# Nanobody mutants against a bacterial Lcl C-terminal domain-containing protein

Target, Lcl C-terminal domain-containing protein: MSARFTVRKDILVLDKETGLMWQRGASSDRMMWPEGFAYVERLNQEAWGGFDDWRYPTQEELATLLTAEESRETGLYIDPVFGDQRCCWSSTEAEHHRAVYADFYYGDLYVVEQKYANYFVRAVRNA

Starting nanobody, numbered sequentially along the chain: EVQLVESGGGLVQAGGSLRLSCAASGFGSWGYGMGWYRQAPGKQRVVVASILVGSFTYYANSVKGRFTISRDNAKNTVYLQMNSLKPEDTAVYYCARELGWRDSRVESWGQGTQVTVSS

Structure prediction before any mutation:
Amino acid sequence: MSARFTVRKDILVLDKETGLMWQRGASSDRMMWPEGFAYVERLNQEAWGGFDDWRYPTQEELATLLTAEESRETGLYIDPVFGDQRCCWSSTEAEHHRAVYADFYYGDLYVVEQKYANYFVRAVRNA
Amino acid sequence: EVQLVESGGGLVQAGGSLRLSCAASGFGSWGYGMGWYRQAPGKQRVVVASILVGSFTYYANSVKGRFTISRDNAKNTVYLQMNSLKPEDTAVYYCARELGWRDSRVESWGQGTQVTVSS
């Protein structure tokens, strides 16, 4: 699994299987789903990590981070090279003002009403 | 409260086709996924097909290429098109609201509709 991911500048993770590059940590704060768009805009305005093409990840992109088994080191269904944020939003909407998020503690994708949850955002870009 | 109502079951000869419908109502009518399950006499209820957020689909190996799951969001309805039916497809078919992408736990079931395939 460590052969799949390469850390760059301590804050970036290159995923060699997908060609995606991720924030290693995520946003410093949890936020409501719509606020994630502004968060990604700010990353791009500030050229965070040296890049200005960050995106709010789709559910398909987040699903690539979910492992089949939890890490023995962290108890999470994500490679321990990443930060330990439990729940991260995707940009994917569902019916009735819901949105898709990944829960790395349960190792799955779920839906929740946008106004009832505050989760982290881990931005992604094409490497 | 979510309600799921199946229709379209019946008796059909081997090689025939049926289309099952599942009308969903209530707030949050869709879970992460909607699925069709079946239970033959004396057997466990097993997944046949699922359709997830983003229109991803899953099919049991025994039905791949013969069955197609689809969804009409405007009608809040999930369909199972069953072609090339075999006697071993005989079962009660249930519509289900599924919790997560990989989590097979079912939040809600329909009442079931009988499909009988005669040889």

Nothing here was measured experimentally; all structures and binding effects were predicted by computation.

## Tryptophan 30 to tyrosine

In the nanobody's CDR1, Trp30 lay against and hydrogen-bonded to target Glu95, while its backbone bonded to target Arg98. The tyrosine mutant ranked worse than the starting design, which remained the current lead. No reliable pose emerged, but the smaller ring may have fitted Glu95 less well.

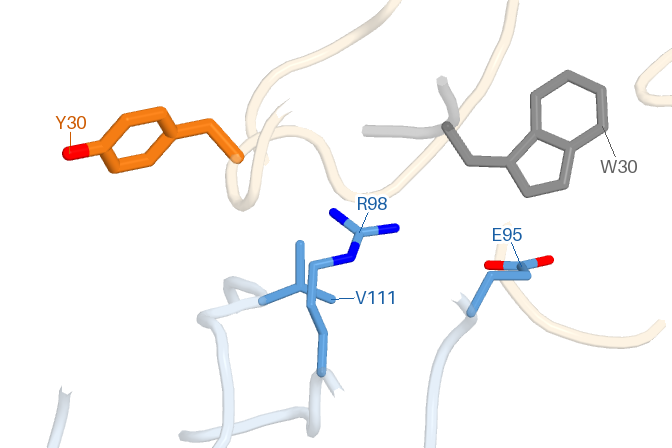
Tryptophan 30 (gray) to tyrosine (orange), overlaid on the earlier pose, with target Glu95, Arg98 and Val111 in blue. These views use one predicted model apiece and draw its polar contacts as dashes; the text goes by what most predictions agree on, which may be fewer bonds.

## Phenylalanine 27 to proline, tryptophan 30 to arginine, arginine 102 to lysine

Trp30 changed along with Phe27, which grazed target His96, and CDR3's Arg102, which hydrogen-bonded to the target backbone at Thr67 and Gly107 and contacted target Asp108. The calculation strongly disfavored this mutant. It could not be placed confidently, and no single mutation could be blamed.

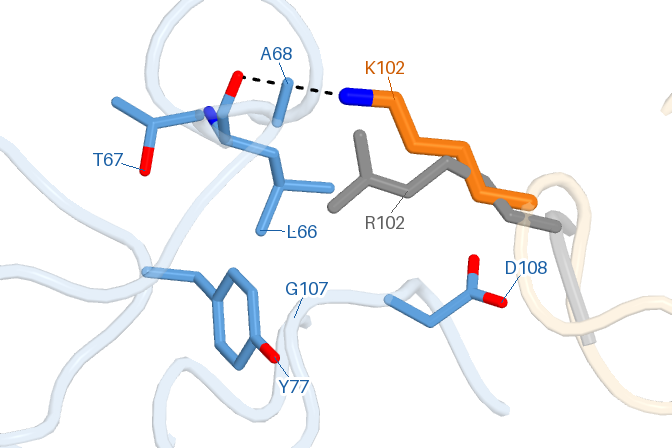
Arginine 102 to lysine, near target Thr67, Gly107 and Asp108.

## Glycine 54 to aspartate

Gly54, in CDR2, made only glancing contact with target Gln59. With aspartate, predicted binding was greatly reduced. The pose was uncertain, though the loop may have needed glycine's small size or backbone freedom.

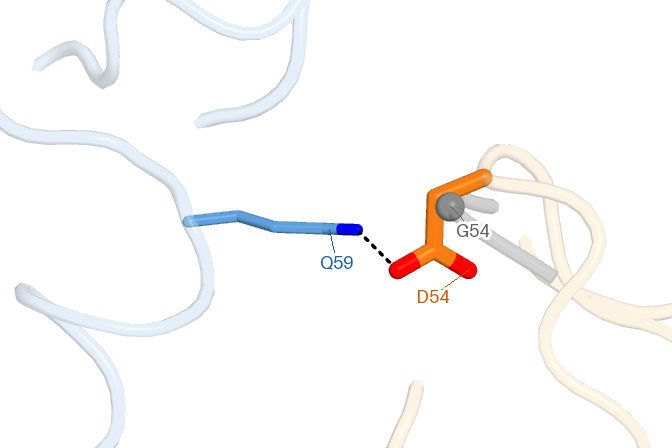
Glycine 54 to aspartate, beside target Gln59.

## Arginine 102 to methionine

Arg102, the partner of the target backbone at Thr67 and Gly107, was now replaced alone. The mutant ranked far worse and had no dependable pose. Methionine is long but cannot donate side-chain hydrogen bonds, so arginine's charged tip probably mattered.

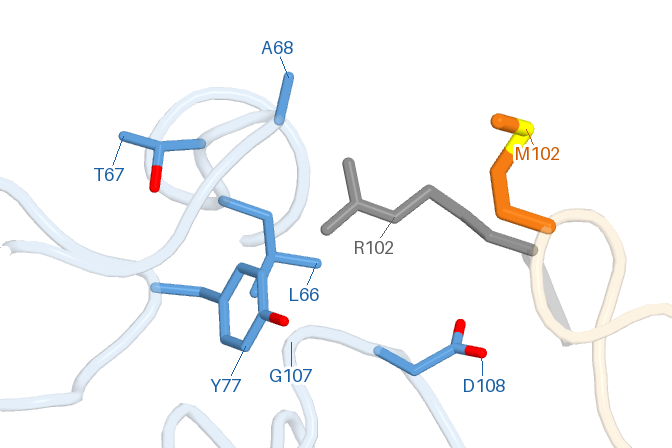
Arginine 102 to methionine, overlaid on the earlier pose near target Thr67, Gly107 and Asp108.

## Aspartate 103 to glutamate

In CDR3, Asp103 hydrogen-bonded through its backbone to target Asp108, with their negative charges close together. By the model, the glutamate mutant was far less likely to bind. Its placement was unresolved; the longer side chain presumably added bulk without relieving the repulsion.

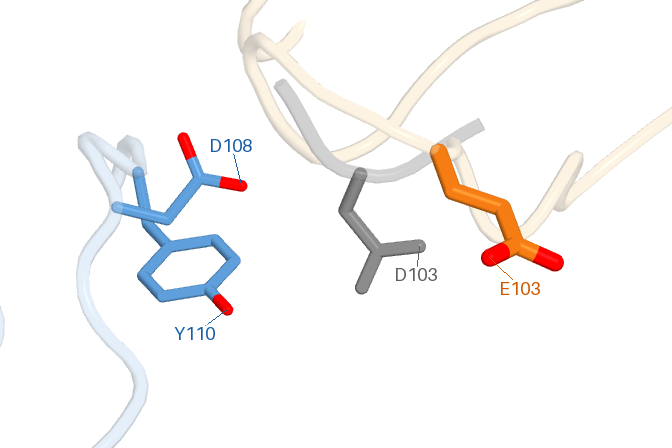
Aspartate 103 to glutamate, overlaid on the earlier pose with target Asp108 and Tyr110.

## Valine 53 to isoleucine

Val53 of CDR2 rested on target Val100 and bonded through its backbone to target Gln59. Isoleucine sharply reduced predicted binding. No trustworthy pose was available to explain this, although the site may have been too tight for an extra carbon.

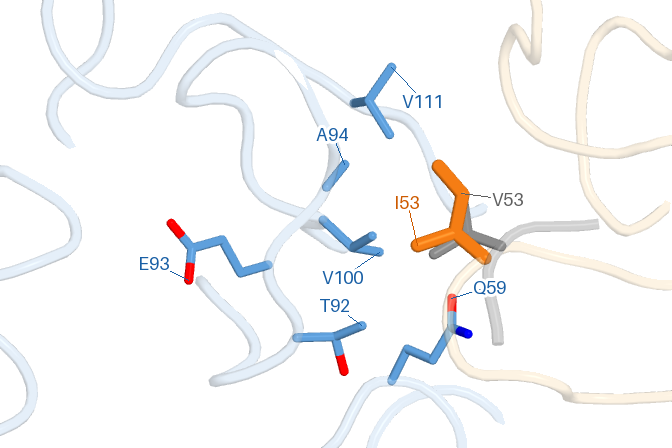
Valine 53 to isoleucine, among target Gln59, Ala94 and Val100.

## Aspartate 103 to glycine

This mutation removed the nanobody's acidic side chain next to target Asp108. The mutant ranked far better and became the current lead.

Gly103 kept the backbone hydrogen bond to Asp108. Nanobody Tyr32 shifted from target Gln59 and Val100 to Arg98, nanobody Leu52 met Val100, and Trp30 stopped packing against target Glu95. Relief of charge repulsion probably helped, as may glycine's compactness and flexibility.

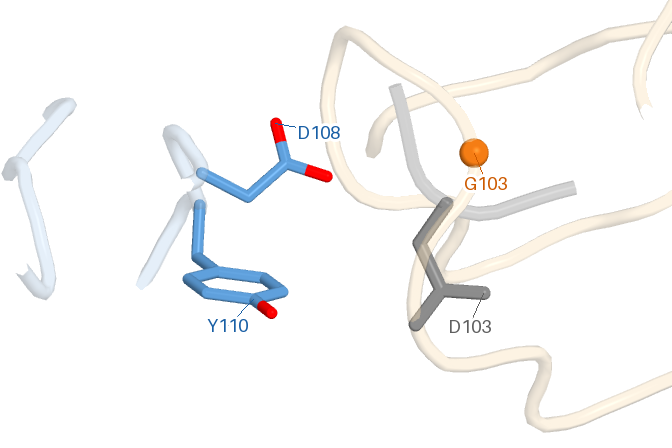
Aspartate 103 to glycine, with target Asp108 and Tyr110.

## Tryptophan 30 to aspartate

In the current lead, Trp30 only brushed target Glu95, His96 and Arg98. Aspartate was strongly favored by the calculation and was carried forward.

Asp30 hydrogen-bonded to His96 and lay against Glu95 despite their like charges. Target Arg98 traded its hydrogen bond with nanobody Tyr32 for one with the Gly31 backbone and a salt bridge with nanobody Glu98. Nanobody Asn73 lost its bond to Glu95. A short polar residue may have let CDR1 settle better on this polar patch than a loosely held ring did.

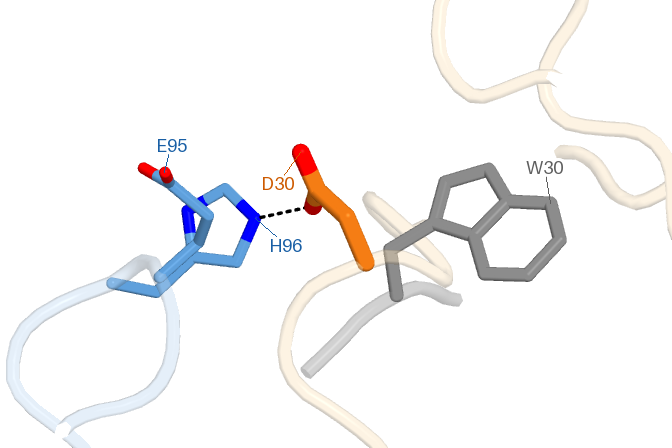
Tryptophan 30 to aspartate, beside target Glu95 and His96.

## Leucine 52 to phenylalanine

Leu52, in CDR2, sat on the hydrophobic target residues Val100, Leu109 and Val111. The phenylalanine mutant ranked worse. Its ring exchanged Val111 for target Tyr110, which nanobody Leu99 also reached, while Gly31 and Tyr32 lost contacts with target Arg98. The larger side chain may have shifted neighboring CDR1.

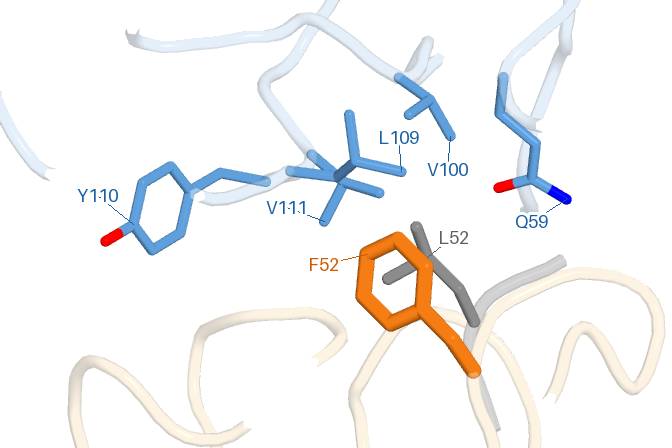
Leucine 52 to phenylalanine, with target Val100, Leu109, Tyr110 and Val111.

## Glycine 31 to asparagine

The backbone of Gly31, in CDR1, hydrogen-bonded to target Arg98. Predicted binding was reduced with asparagine. Asn31 found no stable partner, Asp30 left target Glu95, and nanobody Arg97 approached the similarly charged target Arg98. Poorer pairing around that target arginine was a plausible cause.

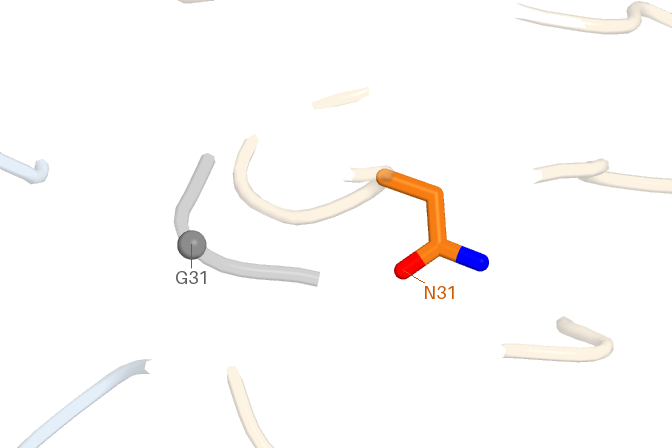
Glycine 31 to asparagine, with the earlier nanobody overlaid on the new pose and no target residue near enough to draw.

## Glycine 31 to isoleucine, glycine 33 to alanine, serine 104 to glycine

Besides Gly31, this mutant altered Gly33, which skimmed target Val111, and CDR3's Ser104, which hydrogen-bonded to target Asp108 and Tyr110. The model rated it far less likely to bind. None of the new residues held a lasting target contact. Either the missing serine hydroxyl or added bulk in CDR1 could have been responsible.

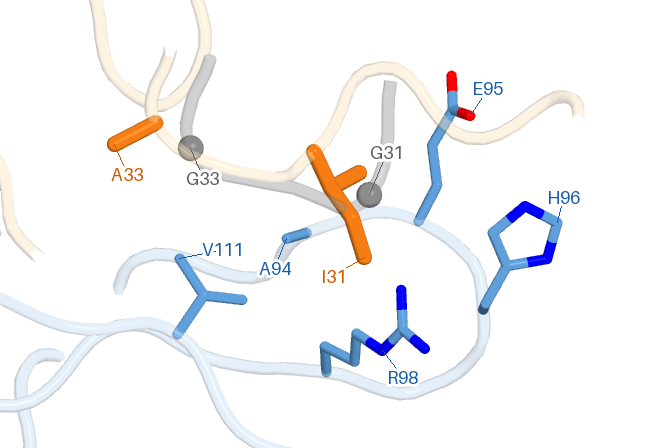
Glycine 31 to isoleucine and glycine 33 to alanine, near target Glu95, Arg98 and Val111.

## Glycine 103 to alanine

Gly103 met target Asp108 through a backbone hydrogen bond. Adding a methyl group was heavily disfavored by the calculation. That bond disappeared, as did CDR1 contacts with target Arg98 and the packing of Leu52 against target Val100. Since alanine is uncharged, glycine's advantage probably involved size or backbone geometry and not charge alone.

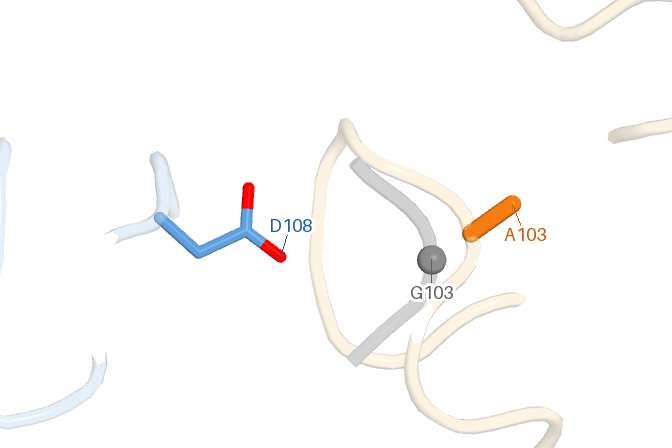
Glycine 103 to alanine, beside target Asp108.

## Glutamate 98 to glutamine, tryptophan 101 to arginine, glycine 103 to lysine

Within CDR3, Glu98 paired with target Arg98 and Gly103 with target Asp108. Trp101 covered target Ala63, Leu66 and Leu109, its backbone bonding to Asp108 and Leu109. The mutant ranked far worse, with no credible pose. Putting a charge on that hydrophobic patch and losing Gly103 were both likely liabilities, though their effects could not be separated.

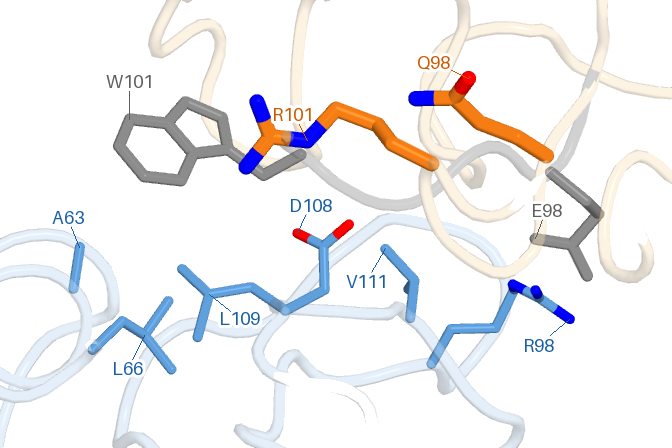
Tryptophan 101 to arginine and glutamate 98 to glutamine, overlaid on the earlier pose with target Ala63, Leu66, Arg98 and Leu109.

## Glycine 28 to threonine, glycine 31 to aspartate, serine 104 to arginine

The backbones of CDR1's Gly28 and Gly31 bonded to target His96 and Arg98, respectively, and Ser104 bonded to target Asp108 and Tyr110. Predicted binding was much reduced.

Thr28 touched His96, Asp31 formed a salt bridge with Arg98, and Arg104 hydrogen-bonded to target Tyr77 and the Tyr106 backbone. These gains perhaps failed to offset the loss of Ser104's hydrogen bonds and nanobody Glu98's salt bridge.

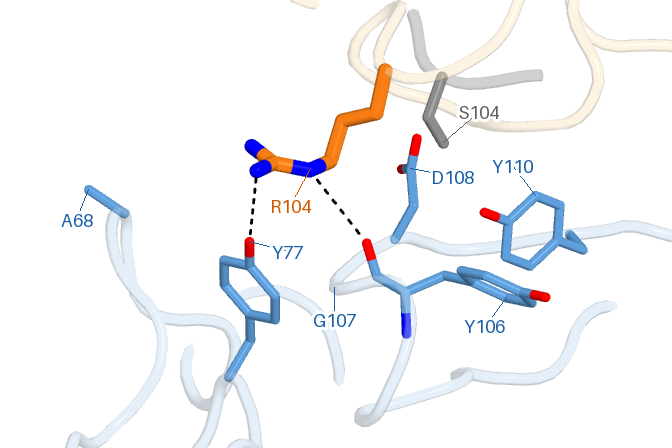
Serine 104 to arginine, among target Tyr77, Tyr106, Asp108 and Tyr110.

## Glycine 31 to asparagine, leucine 52 to phenylalanine, glutamate 98 to serine

Nanobody Gly31 and Glu98 both engaged target Arg98, while Leu52 lay on target Val100, Leu109 and Val111. This mutant ranked better and became the current lead.

Phe52 kept leucine's partners and added target Tyr110. Asn31 and Ser98 made no persistent contacts, but Asp30 took over the salt bridge to target Arg98. Nanobody Tyr32 and Leu99 reached target Val111 and Tyr110, respectively, while Gly103 lost its bond to target Asp108. Asn31 and Phe52 had each ranked worse alone, so the gain apparently depended on context; Ser98 was never tested by itself.

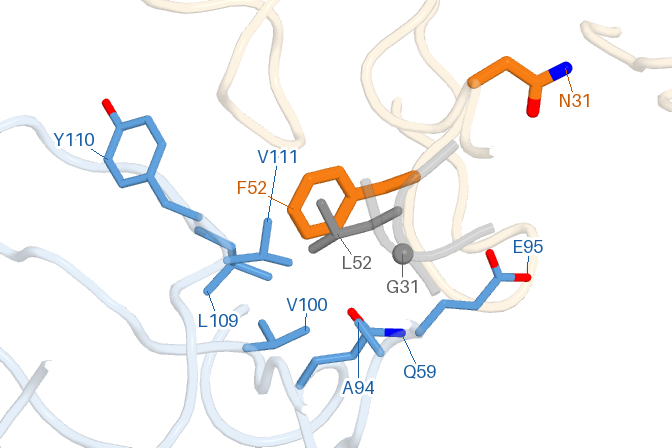
Leucine 52 to phenylalanine and glycine 31 to asparagine, with target Glu95, Val100, Leu109, Tyr110 and Val111.

## The combined mutations and the target's preferences

The best design overall carried Asp30, Asn31, Phe52, Ser98 and Gly103. It ranked far better than the start, and its interface was predicted with confidence.

Final nanobody: EVQLVESGGGLVQAGGSLRLSCAASGFGSDNYGMGWYRQAPGKQRVVVASIFVGSFTYYANSVKGRFTISRDNAKNTVYLQMNSLKPEDTAVYYCARSLGWRGSRVESWGQGTQVTVSS

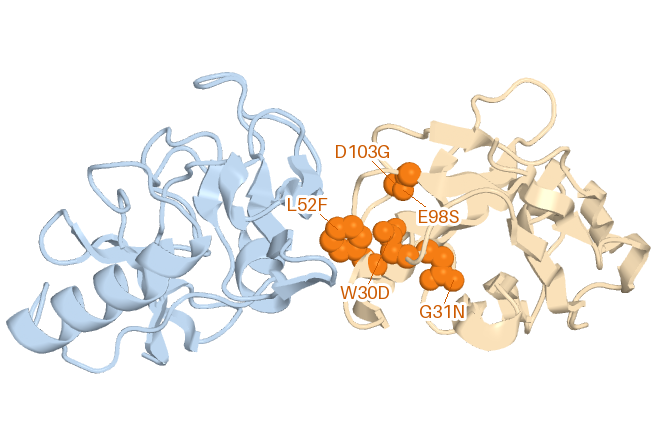
The final complex, with the target in pale blue, the nanobody in pale orange and the mutated side chains as orange spheres.

The predictions favored hydrophobic cover for target Val100, Leu109, Tyr110 and Val111 and for nearby Ala63 and Leu66, supplied mainly by nanobody Tyr32, Phe52, Val53, Phe56, Leu99 and Trp101. Around target Asp108, they favored hydrogen bonds from Arg102 and Ser104, with glycine between them. Near target His96 and Arg98, they preferred a short acidic residue at nanobody position 30 to an aromatic one.

The calculation disfavored acidic side chains or even alanine at nanobody position 103, methionine at 102, isoleucine at 53 and aspartate at 54. Asn31 and Phe52 were favored only as a set with Ser98.